# A minibinder for an archaeal maturation protease

The target was an archaeal nickel-type superoxide dismutase maturation protease, or possibly one domain of it.

Target sequence: MVKVVINGDSMLPTLKPGDIIKFSVDKSLKEGDVVLAFHPLRENMKIVKRIKSIVKGRFFLEGDNPDPLASDDSHNFGTVSFDSIIGKMEHS

The starting minibinder, 94 residues long: QSEREMLEAGLPLVRDIVDALRRYSSPADIIRALRALRRKHAGVEVQRSDSPHVISPYGILNKLIDQLERGMSPAAVLARVERVEEEIEARLRQ

Folding the sequences together gives this model.
């Protein structure tokens, strides 16, 4: 289990800056799950996004915020591998 | 890169997006125009120099195309991008 403090707007209105979110390392992943993942292009950066689609074992990640400038996600960096996903948000 | 420099670099993209959304009425025509803008603004990635969260023109345009393809109305997309344009312009006036 991993705890993260949300520090950006990309998951608004679902998650807001300052929220403390727990992520399970259980990788039974499906569309709609909110995940903690490694950014594929930025060393030592972790991101929190929603799985919008899974195709051929790769994951399209998207922030919930509809603002086109709010989310660095798969629209920018493409799909990510299963191994890039650290865990999924626990319901609490 | 300073906040002012980043805003100045991004404003032409935002203005071109607004122009495309105002010029065309059909989602298909707007999407075609947005795809053309990806090529025009390919060099704007410089705005990522010091920030891991800087979003490229490619990412911005892909997000908007996806929203239109998922059925968000051109008017709703325009309103959102117009708010971004206004915010950038307001910050540059300071």
């Amino acid at each position: 289990m991993v705890k993260v403090v949300i520090n950006g707007d990309s998951m608004l209105p679902t998650l807001k800056p300052g929220d403390i979110i727990k992520f399970s390392v259980d990788k039974s992943l499906k569309e709609g799950d909110v995940v903690l993942a490694f950014h594929p292009l930025r060393e030592n950066m972790k991101i929190v996004k929603r799985i919008k689609s899974i195709v051929k074992g790769r994951f399209f990640l998207e922030g919930d915020n509809p603002d086109p400038l709010a989310s660095d996600d798969s629209h920018n960096f493409g799909t990510v591998s299963f191994d890039s996903i650290i865990g999924k948000m626990e319901h609490s | 890169q300073s906040e002012r420099e980043m805003l100045e670099a991004g404003l032409p993209l935002v203005r071109d997006i607004v122009d495309a959304l105002r010029r065309y009425s059909s989602p298909a025509d707007i999407i075609r125009a947005l795809r053309a803008l990806r090529r025009k603004h390919a060099g704007v990635e410089v705005q990522r120099s010091d920030s891991p969260h800087v979003i490229s023109p490619y990412g911005i345009l892909n997000k908007l195309i996806d929203q239109l393809e998922r059925g968000m109305s051109p008017a709703a997309v325009l309103a959102r991008v117009e708010r971004v344009e206004e915010e950038i312009e307001a910050r540059l006036r300071q």

The site lay mostly on loops. The target's Pro66, Pro68 and Leu69 offered a nonpolar surface among the acidic Glu62, Asp67, Asp72 and Asp73, with His75 and Asn76 on an adjoining helix. The binder approached with a loop and its third and fourth helices. All structures and binding outcomes here were computed, not measured. Each design was compared with its parent, the best design up to that point.

## Helices 3 and 4 and the preceding loop

With I60L/Q67Y/R80L in place, predicted binding was stronger than for the starting design, and this became the parent. The binder's Leu60 met target Pro68 where isoleucine had met Leu69, Tyr67 kept the hydrogen bond to the target's Pro66 backbone, and Leu80 stayed against Pro68. Binder Lys63 also gained hydrogen bonds to the backbone of target Pro68 and Ser71. Leucine may suit a proline surface better than charged arginine, though no mutation was tested alone.

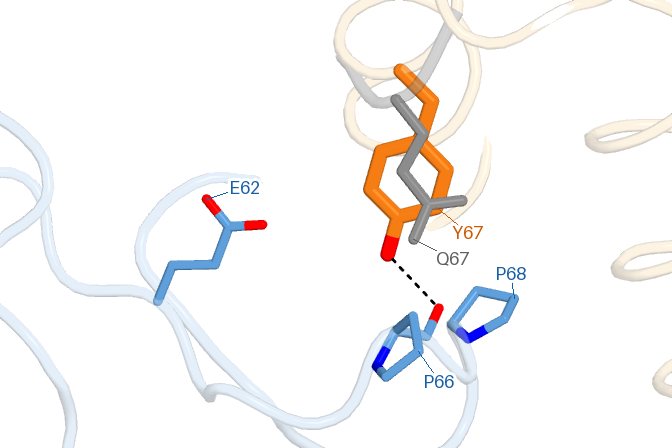
Q67Y beside target Glu62, Pro66 and Pro68, with the old side chain gray, the new one orange and target residues blue. Throughout, dashed lines are the polar contacts of just the one model drawn; a bond that most other predictions lack is treated as absent in the text.

S49Y/D66P/E87D, placed in the parent, shifted predicted binding very unfavorably, leaving no reliable complex. Binder Asp66 had hydrogen-bonded to target His75; proline cannot do that and probably distorted helix 3 as well.

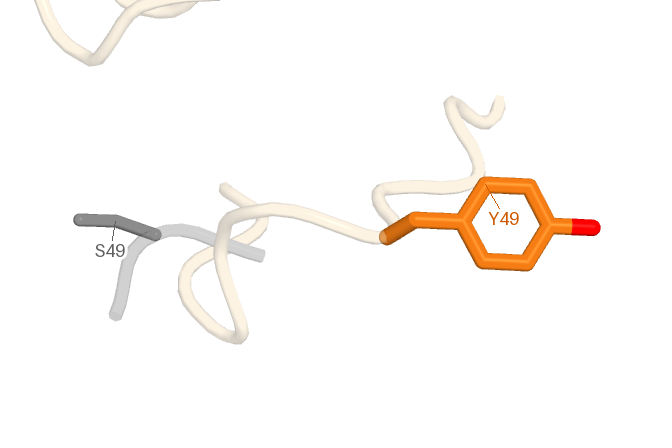
S49Y, overlaid on the parent's pose, with no target residue close enough to draw.

As a variant of the parent, P57A/Y58R/E87R was a far stronger predicted binder and was carried forward. Binder Glu87 had sat near target Asp67, and arginine turned that likely repulsion into a salt bridge. The binder's Ala57 and Arg58 made no lasting contact, but its Val46 and Arg48 now reached target Leu69, with Arg48 also pairing with Asp9. The charge reversal is the simplest explanation, although the other mutations may have helped indirectly.

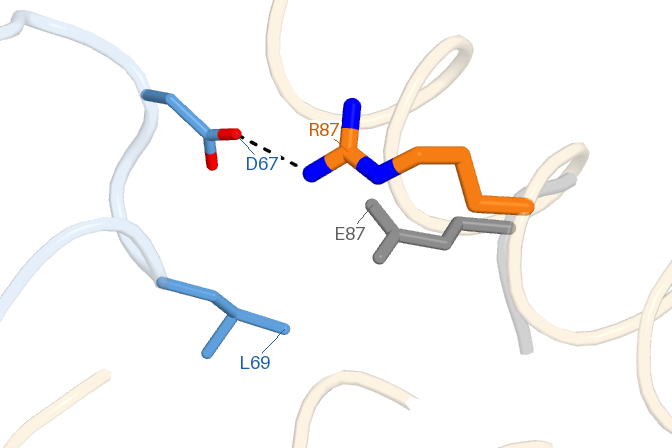
E87R beside target Asp67 and Leu69.

## The loop around Ile55

With I55F/Y67W in place, modelled binding was weaker than for the parent. Binder Phe55 kept isoleucine's contacts with target Leu69 and Asp72 and added Ser71. Binder Trp67 traded the hydrogen bond to target Pro66 for one to Glu62 and reached Pro68. These contacts do not explain the loss.

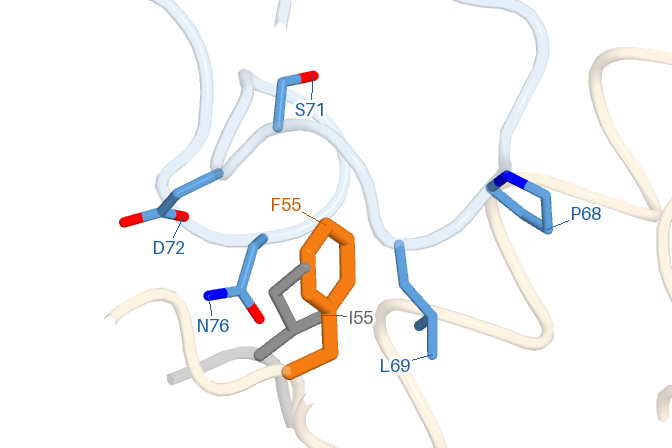
I55F among target Pro68, Leu69, Ser71, Asp72 and Asn76.

Putting I55W/G59Q/Y67Q into the parent sharply lowered predicted binding, and the binder could not be placed with confidence. Its Ile55 and Gly59 had both lain close to the target, so the larger replacements may have lacked room.

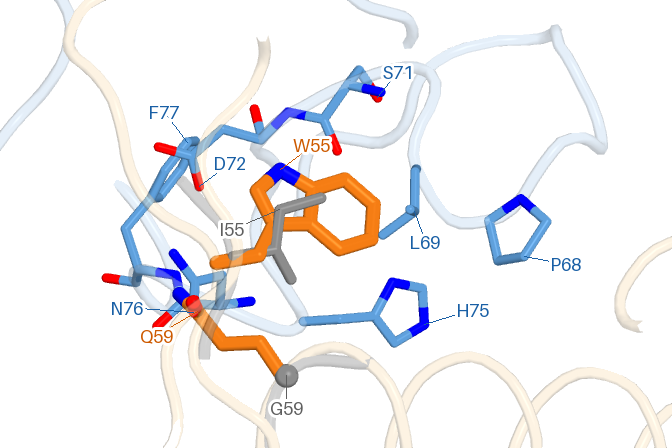
I55W/G59Q, overlaid on the parent's pose, near target Leu69, Asp72, His75 and Asn76.

The V54L/S56A/D66Q design was a weaker predicted binder than the parent. Binder Gln66 preserved the contacts with target His75, but Ala56 lost serine's hydrogen bonds to target Asn76. The pose shifted, bringing binder Ile55 onto that asparagine while Val46 and Arg48 left target Leu69. The serine may help hold the loop in register.

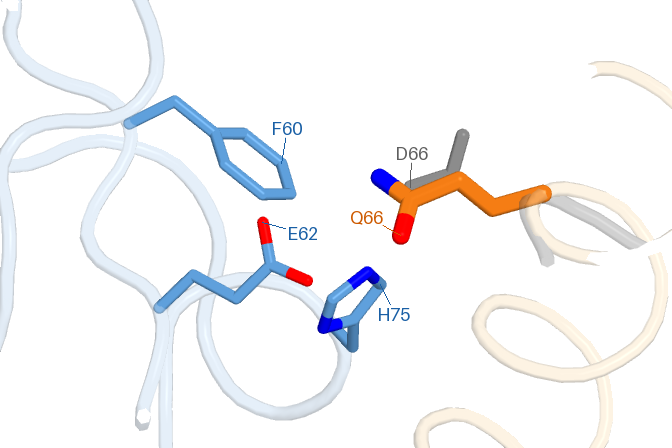
D66Q beside target Phe60, Glu62 and His75.

With R48P/I55T/R58V, computed binding was far weaker than for the parent. Binder Pro48 still touched target Leu69 but could not replace arginine's salt bridges to Asp9 and Asp67. Binder Thr55 gained a hydrogen bond to target Asn76 as neighboring Ser56 lost its backbone bond there. Removing positive charge from beside this acidic site was plausibly costly.

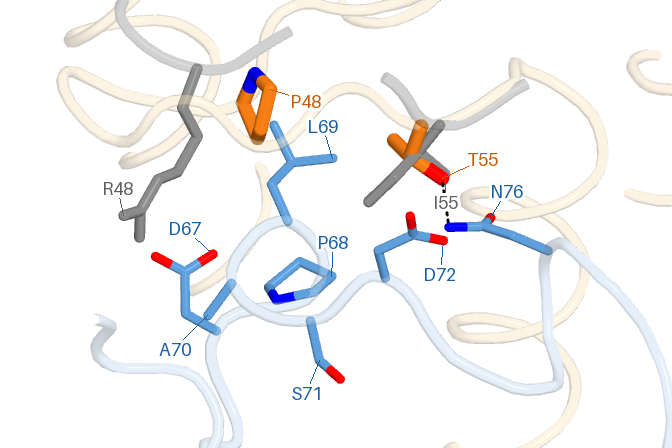
I55T and R48P near target Asp67, Leu69, Asp72 and Asn76.

## The target's proline loop and its acidic neighbors

K63L/R70L, introduced into the parent, moved predicted binding far downward and gave no dependable pose. Binder Lys63 had bonded to the target's backbone and Asp73, while Arg70 had paired with target Glu62. Leucine can supply none of those polar interactions.

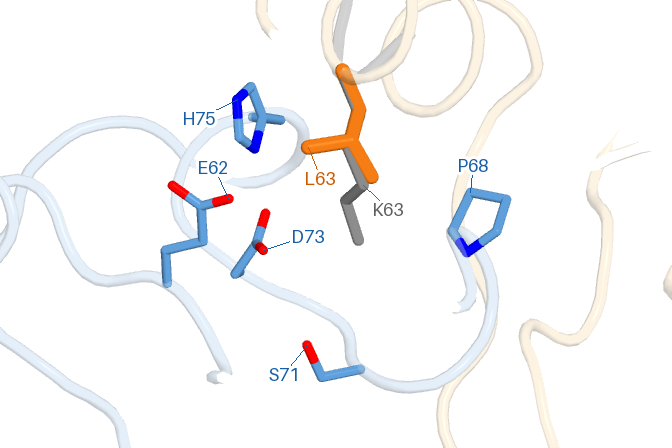
K63L, overlaid on the parent's pose, among target Glu62, Pro68, Ser71, Asp73 and His75.

As a variant of the parent, P52Q/R58S/L80Y was predicted to be a weaker binder. Binder Tyr80 covered target Pro68 as well as Pro66, while binder positions 52 and 58 still made little or no contact. The contacts offer no clear reason for the decline.

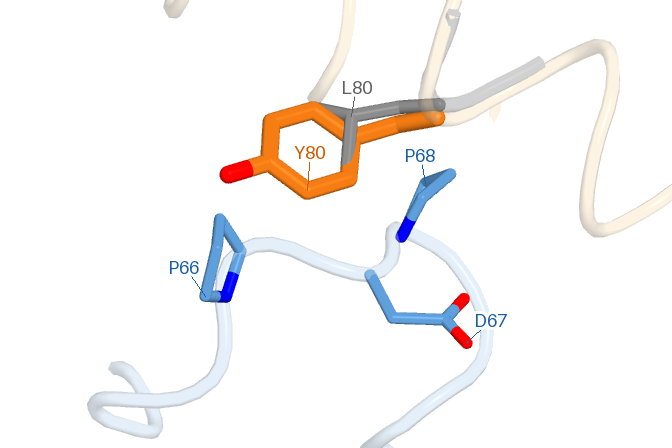
L80Y beside target Pro66, Asp67 and Pro68.

With L60N/R70F/V84I in place, expected binding fell far below the parent's, and no trustworthy complex emerged. The binder's Leu60 and Val84 had both rested against target Pro68 and Leu69. Polar asparagine would suit that patch poorly, and binder Phe70 could not keep the salt bridge to target Glu62.

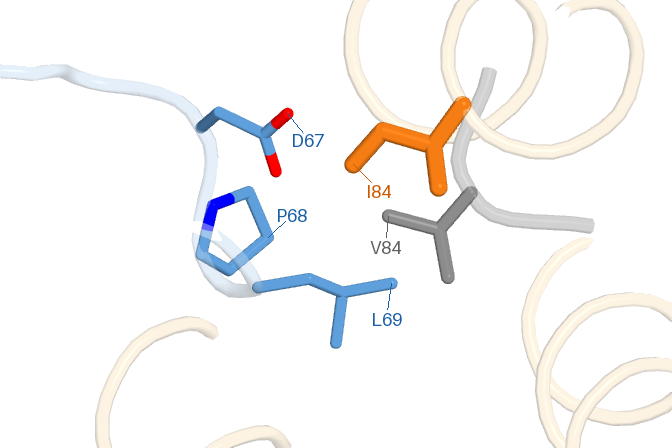
V84I beside target Asp67, Pro68 and Leu69.

I55K/L80I, placed in the parent, shifted modelled binding very unfavorably. Binder Lys55 reached target Asp73 and the Ser71 backbone, but binder Lys63 lost its bonds to the target's backbone, suggesting that the lysines competed for one site. Binder Ile80 met target Pro68 instead of Pro66.

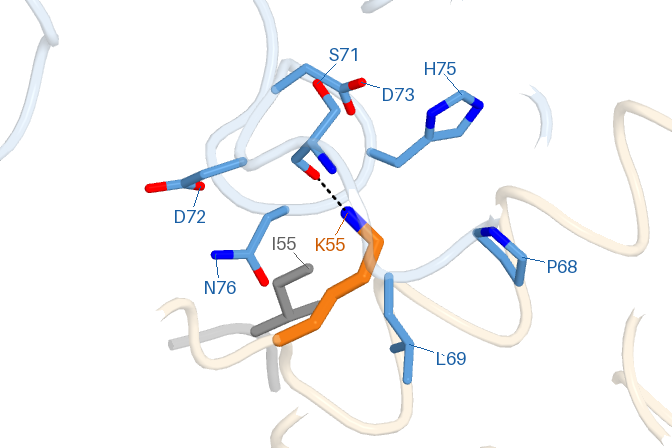
I55K among target Pro68, Leu69, Ser71 and Asp73.

The V46F/Y67W design was a far stronger predicted binder and became the parent. Binder Phe46 put a larger nonpolar group against target Leu69, while Trp67 spanned the target's Pro66 and Pro68 and hydrogen-bonded to its Glu62. The binder's His53 and Val54 gained hydrogen bonds to target Asp72 and Asn76, respectively. Tryptophan had made the same contacts in the less favorable I55F/Y67W design, so the accompanying mutation evidently mattered.

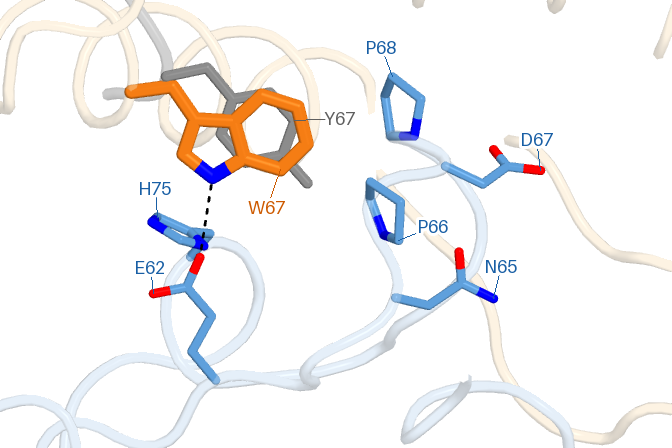
Y67W beside target Glu62, Pro66 and Pro68.

With F46I/W67Y in place, predicted binding was weaker than for this new parent. Binder Ile46 still met target Leu69, but Tyr67 returned to the target's Pro66 backbone and gave up Glu62 and Pro68. This suggests a preference for the larger aromatic side chains without separating their contributions.

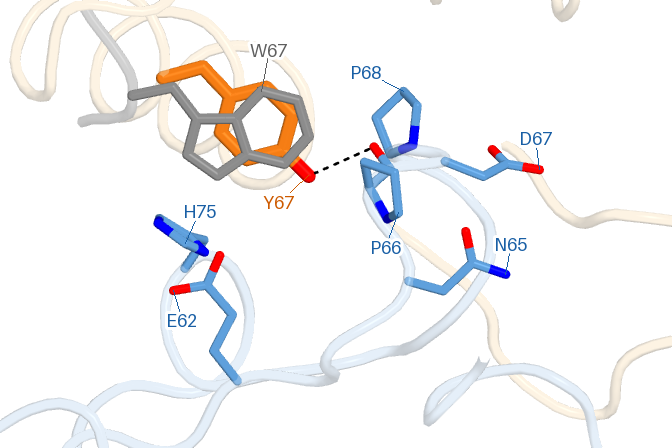
W67Y beside target Glu62, Pro66 and Pro68.

## From the His53 loop across the helical face

Introducing H53F/I55E/L80F greatly reduced predicted binding and left the pose uncertain. Binder Phe53 could not reproduce histidine's hydrogen bond to target Asp72, and Glu55 would bring a negative charge toward that same aspartate.

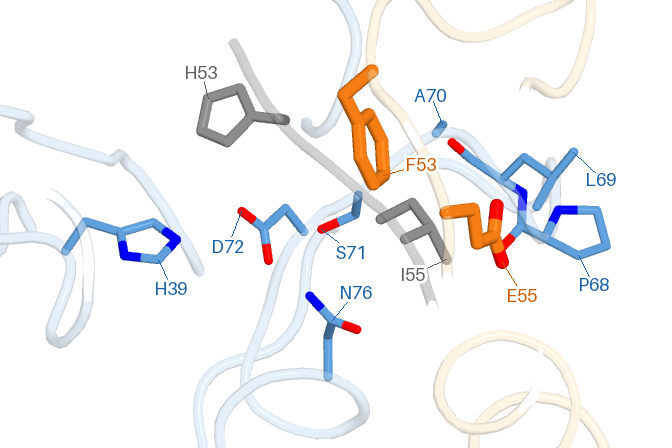
H53F/I55E, overlaid on the parent's pose, near target His39, Leu69, Asp72 and Asn76.

As a variant of the parent, L80Q/V84I was a far weaker binder in the models. Binder Gln80 kept target Pro66 but lost Pro68, while Ile84 retained valine's partners. A polar amide against the prolines, crowding from isoleucine's extra carbon, or both could be responsible.

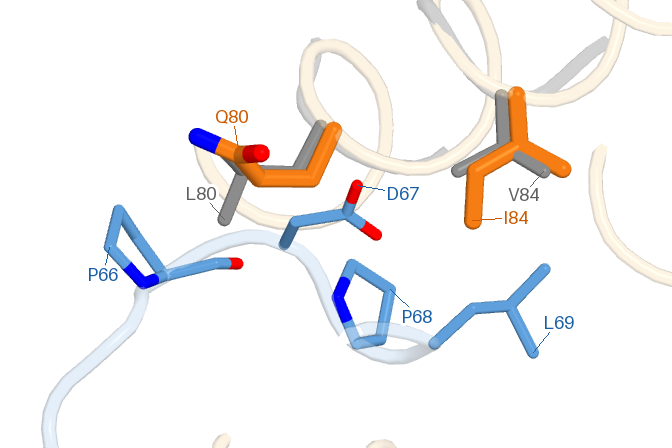
L80Q/V84I beside target Pro66, Asp67, Pro68 and Leu69.

With N62V/R70M/R87M, computed binding was far weaker than for the parent, with no convincing docked arrangement. Binder Asn62 had only grazed target His75, so the likelier cause was removing the arginines that paired with target Glu62 and Asp67.

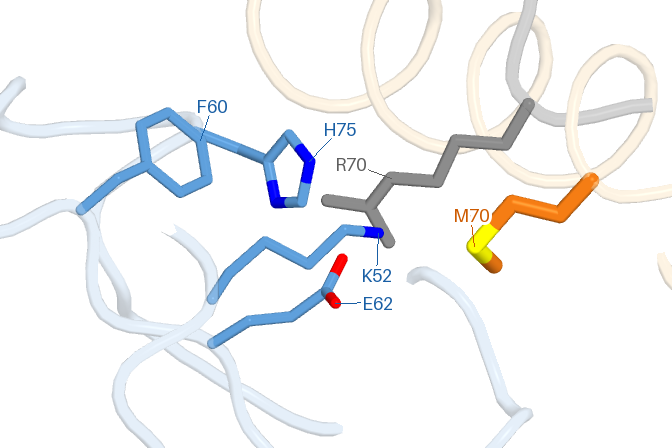
R70M beside target Lys52, Phe60, Glu62 and His75.

L60I/L64I/V84I, placed in the parent, drove predicted binding steeply down, and no reliable pose remained. All three binder positions had touched target Pro68. Isoleucine at 60 had been accommodated in the starting design, but several bulky β-branched side chains together may have spoiled the fit or the helices.

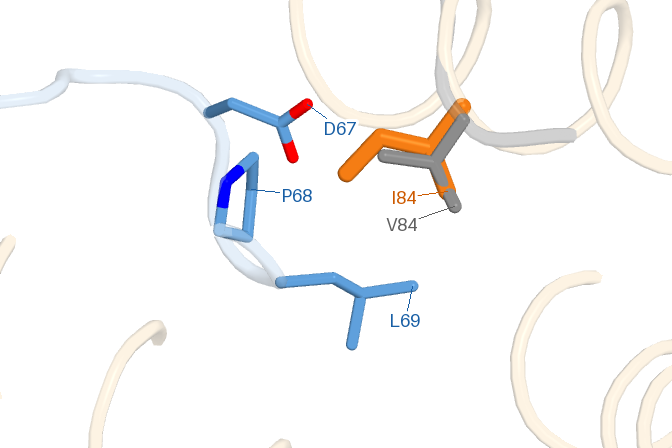
V84I, overlaid on the parent's pose, beside target Asp67, Pro68 and Leu69.

The V54M/K63R/R70A design was a far weaker predicted binder than the parent. Binder Arg63 kept lysine's contacts and added salt bridges to target Glu62 and Asp73. However, the binder's Ala70 lost the pairing with target Glu62, and its Met54 lost the backbone bond to target Asn76. The new bridges apparently did not compensate.

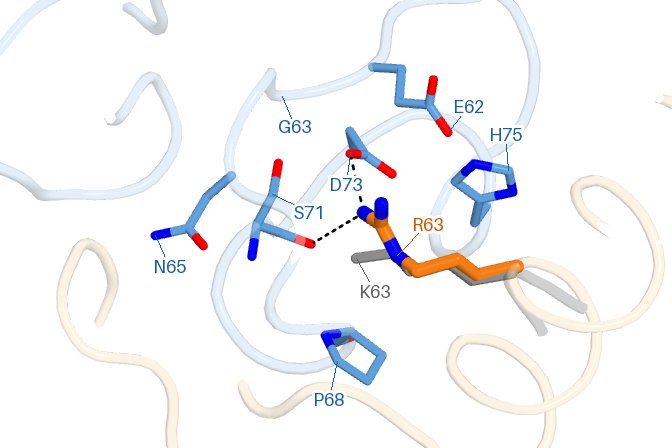
K63R among target Glu62, Pro68, Ser71, Asp73 and His75.

With H53Y/V84H in place, modelled binding was far weaker than for the parent. Binder Tyr53 still lay against target Asp72 but lost both the hydrogen bond to it and the contact with target Met45. Binder His84 gained a hydrogen bond to target Asp67 while leaving Pro68. Either larger ring may have fitted poorly.

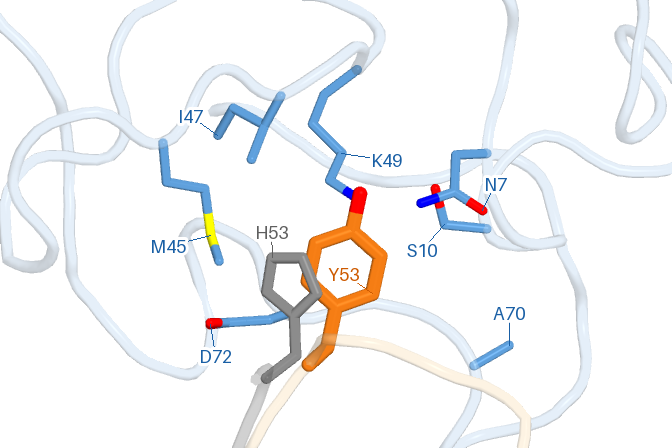
H53Y near target Met45, Ile47, Lys49 and Asp72.

## The interface as a whole

The best design was the one made by V46F/Y67W, predicted to bind far better than the start and with a confidently modelled interface. Altogether it carried V46F/P57A/Y58R/I60L/Q67W/R80L/E87R.

Its sequence: QSEREMLEAGLPLVRDIVDALRRYSSPADIIRALRALRRKHAGVEFQRSDSPHVISARGLLNKLIDWLERGMSPAAVLALVERVEERIEARLRQ

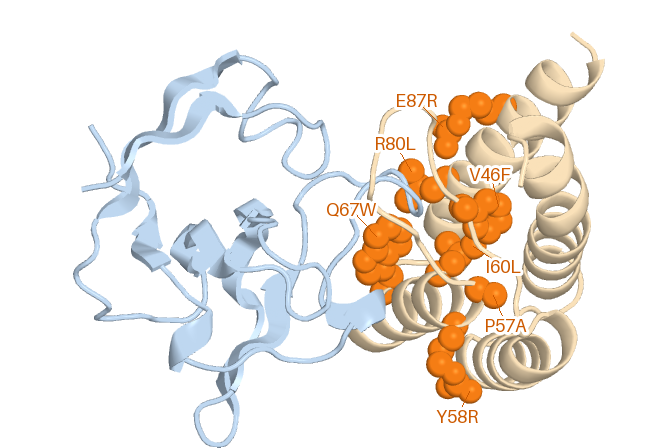
The final complex, with the target pale blue, the binder pale orange and side chains that differ from the start as orange spheres.

The predictions favored a close nonpolar cover over the target's Pro66, Pro68 and Leu69, supplied by the binder's Phe46, Ile55, Leu60, Leu64, Trp67, Leu80 and Val84. Around it they favored positive charge, with binder Arg48, Arg70 and Arg87 pairing with target Asp9, Glu62 and Asp67, respectively, and binder Lys63 bonding to the target's backbone. The binder's His53, Ser56 and Asp66 added hydrogen bonds to target Asp72, Asn76 and His75, in that order.

The models disfavored designs that removed those salt bridges or hydrogen bonds, put polar groups into the nonpolar cover, or placed proline within helix 3. Every design that replaced the binder's Ile55, Arg70, Leu80 or Val84 fared worse, even when it gained contacts. Because mutations always came in groups, the preference at any single position remains an inference.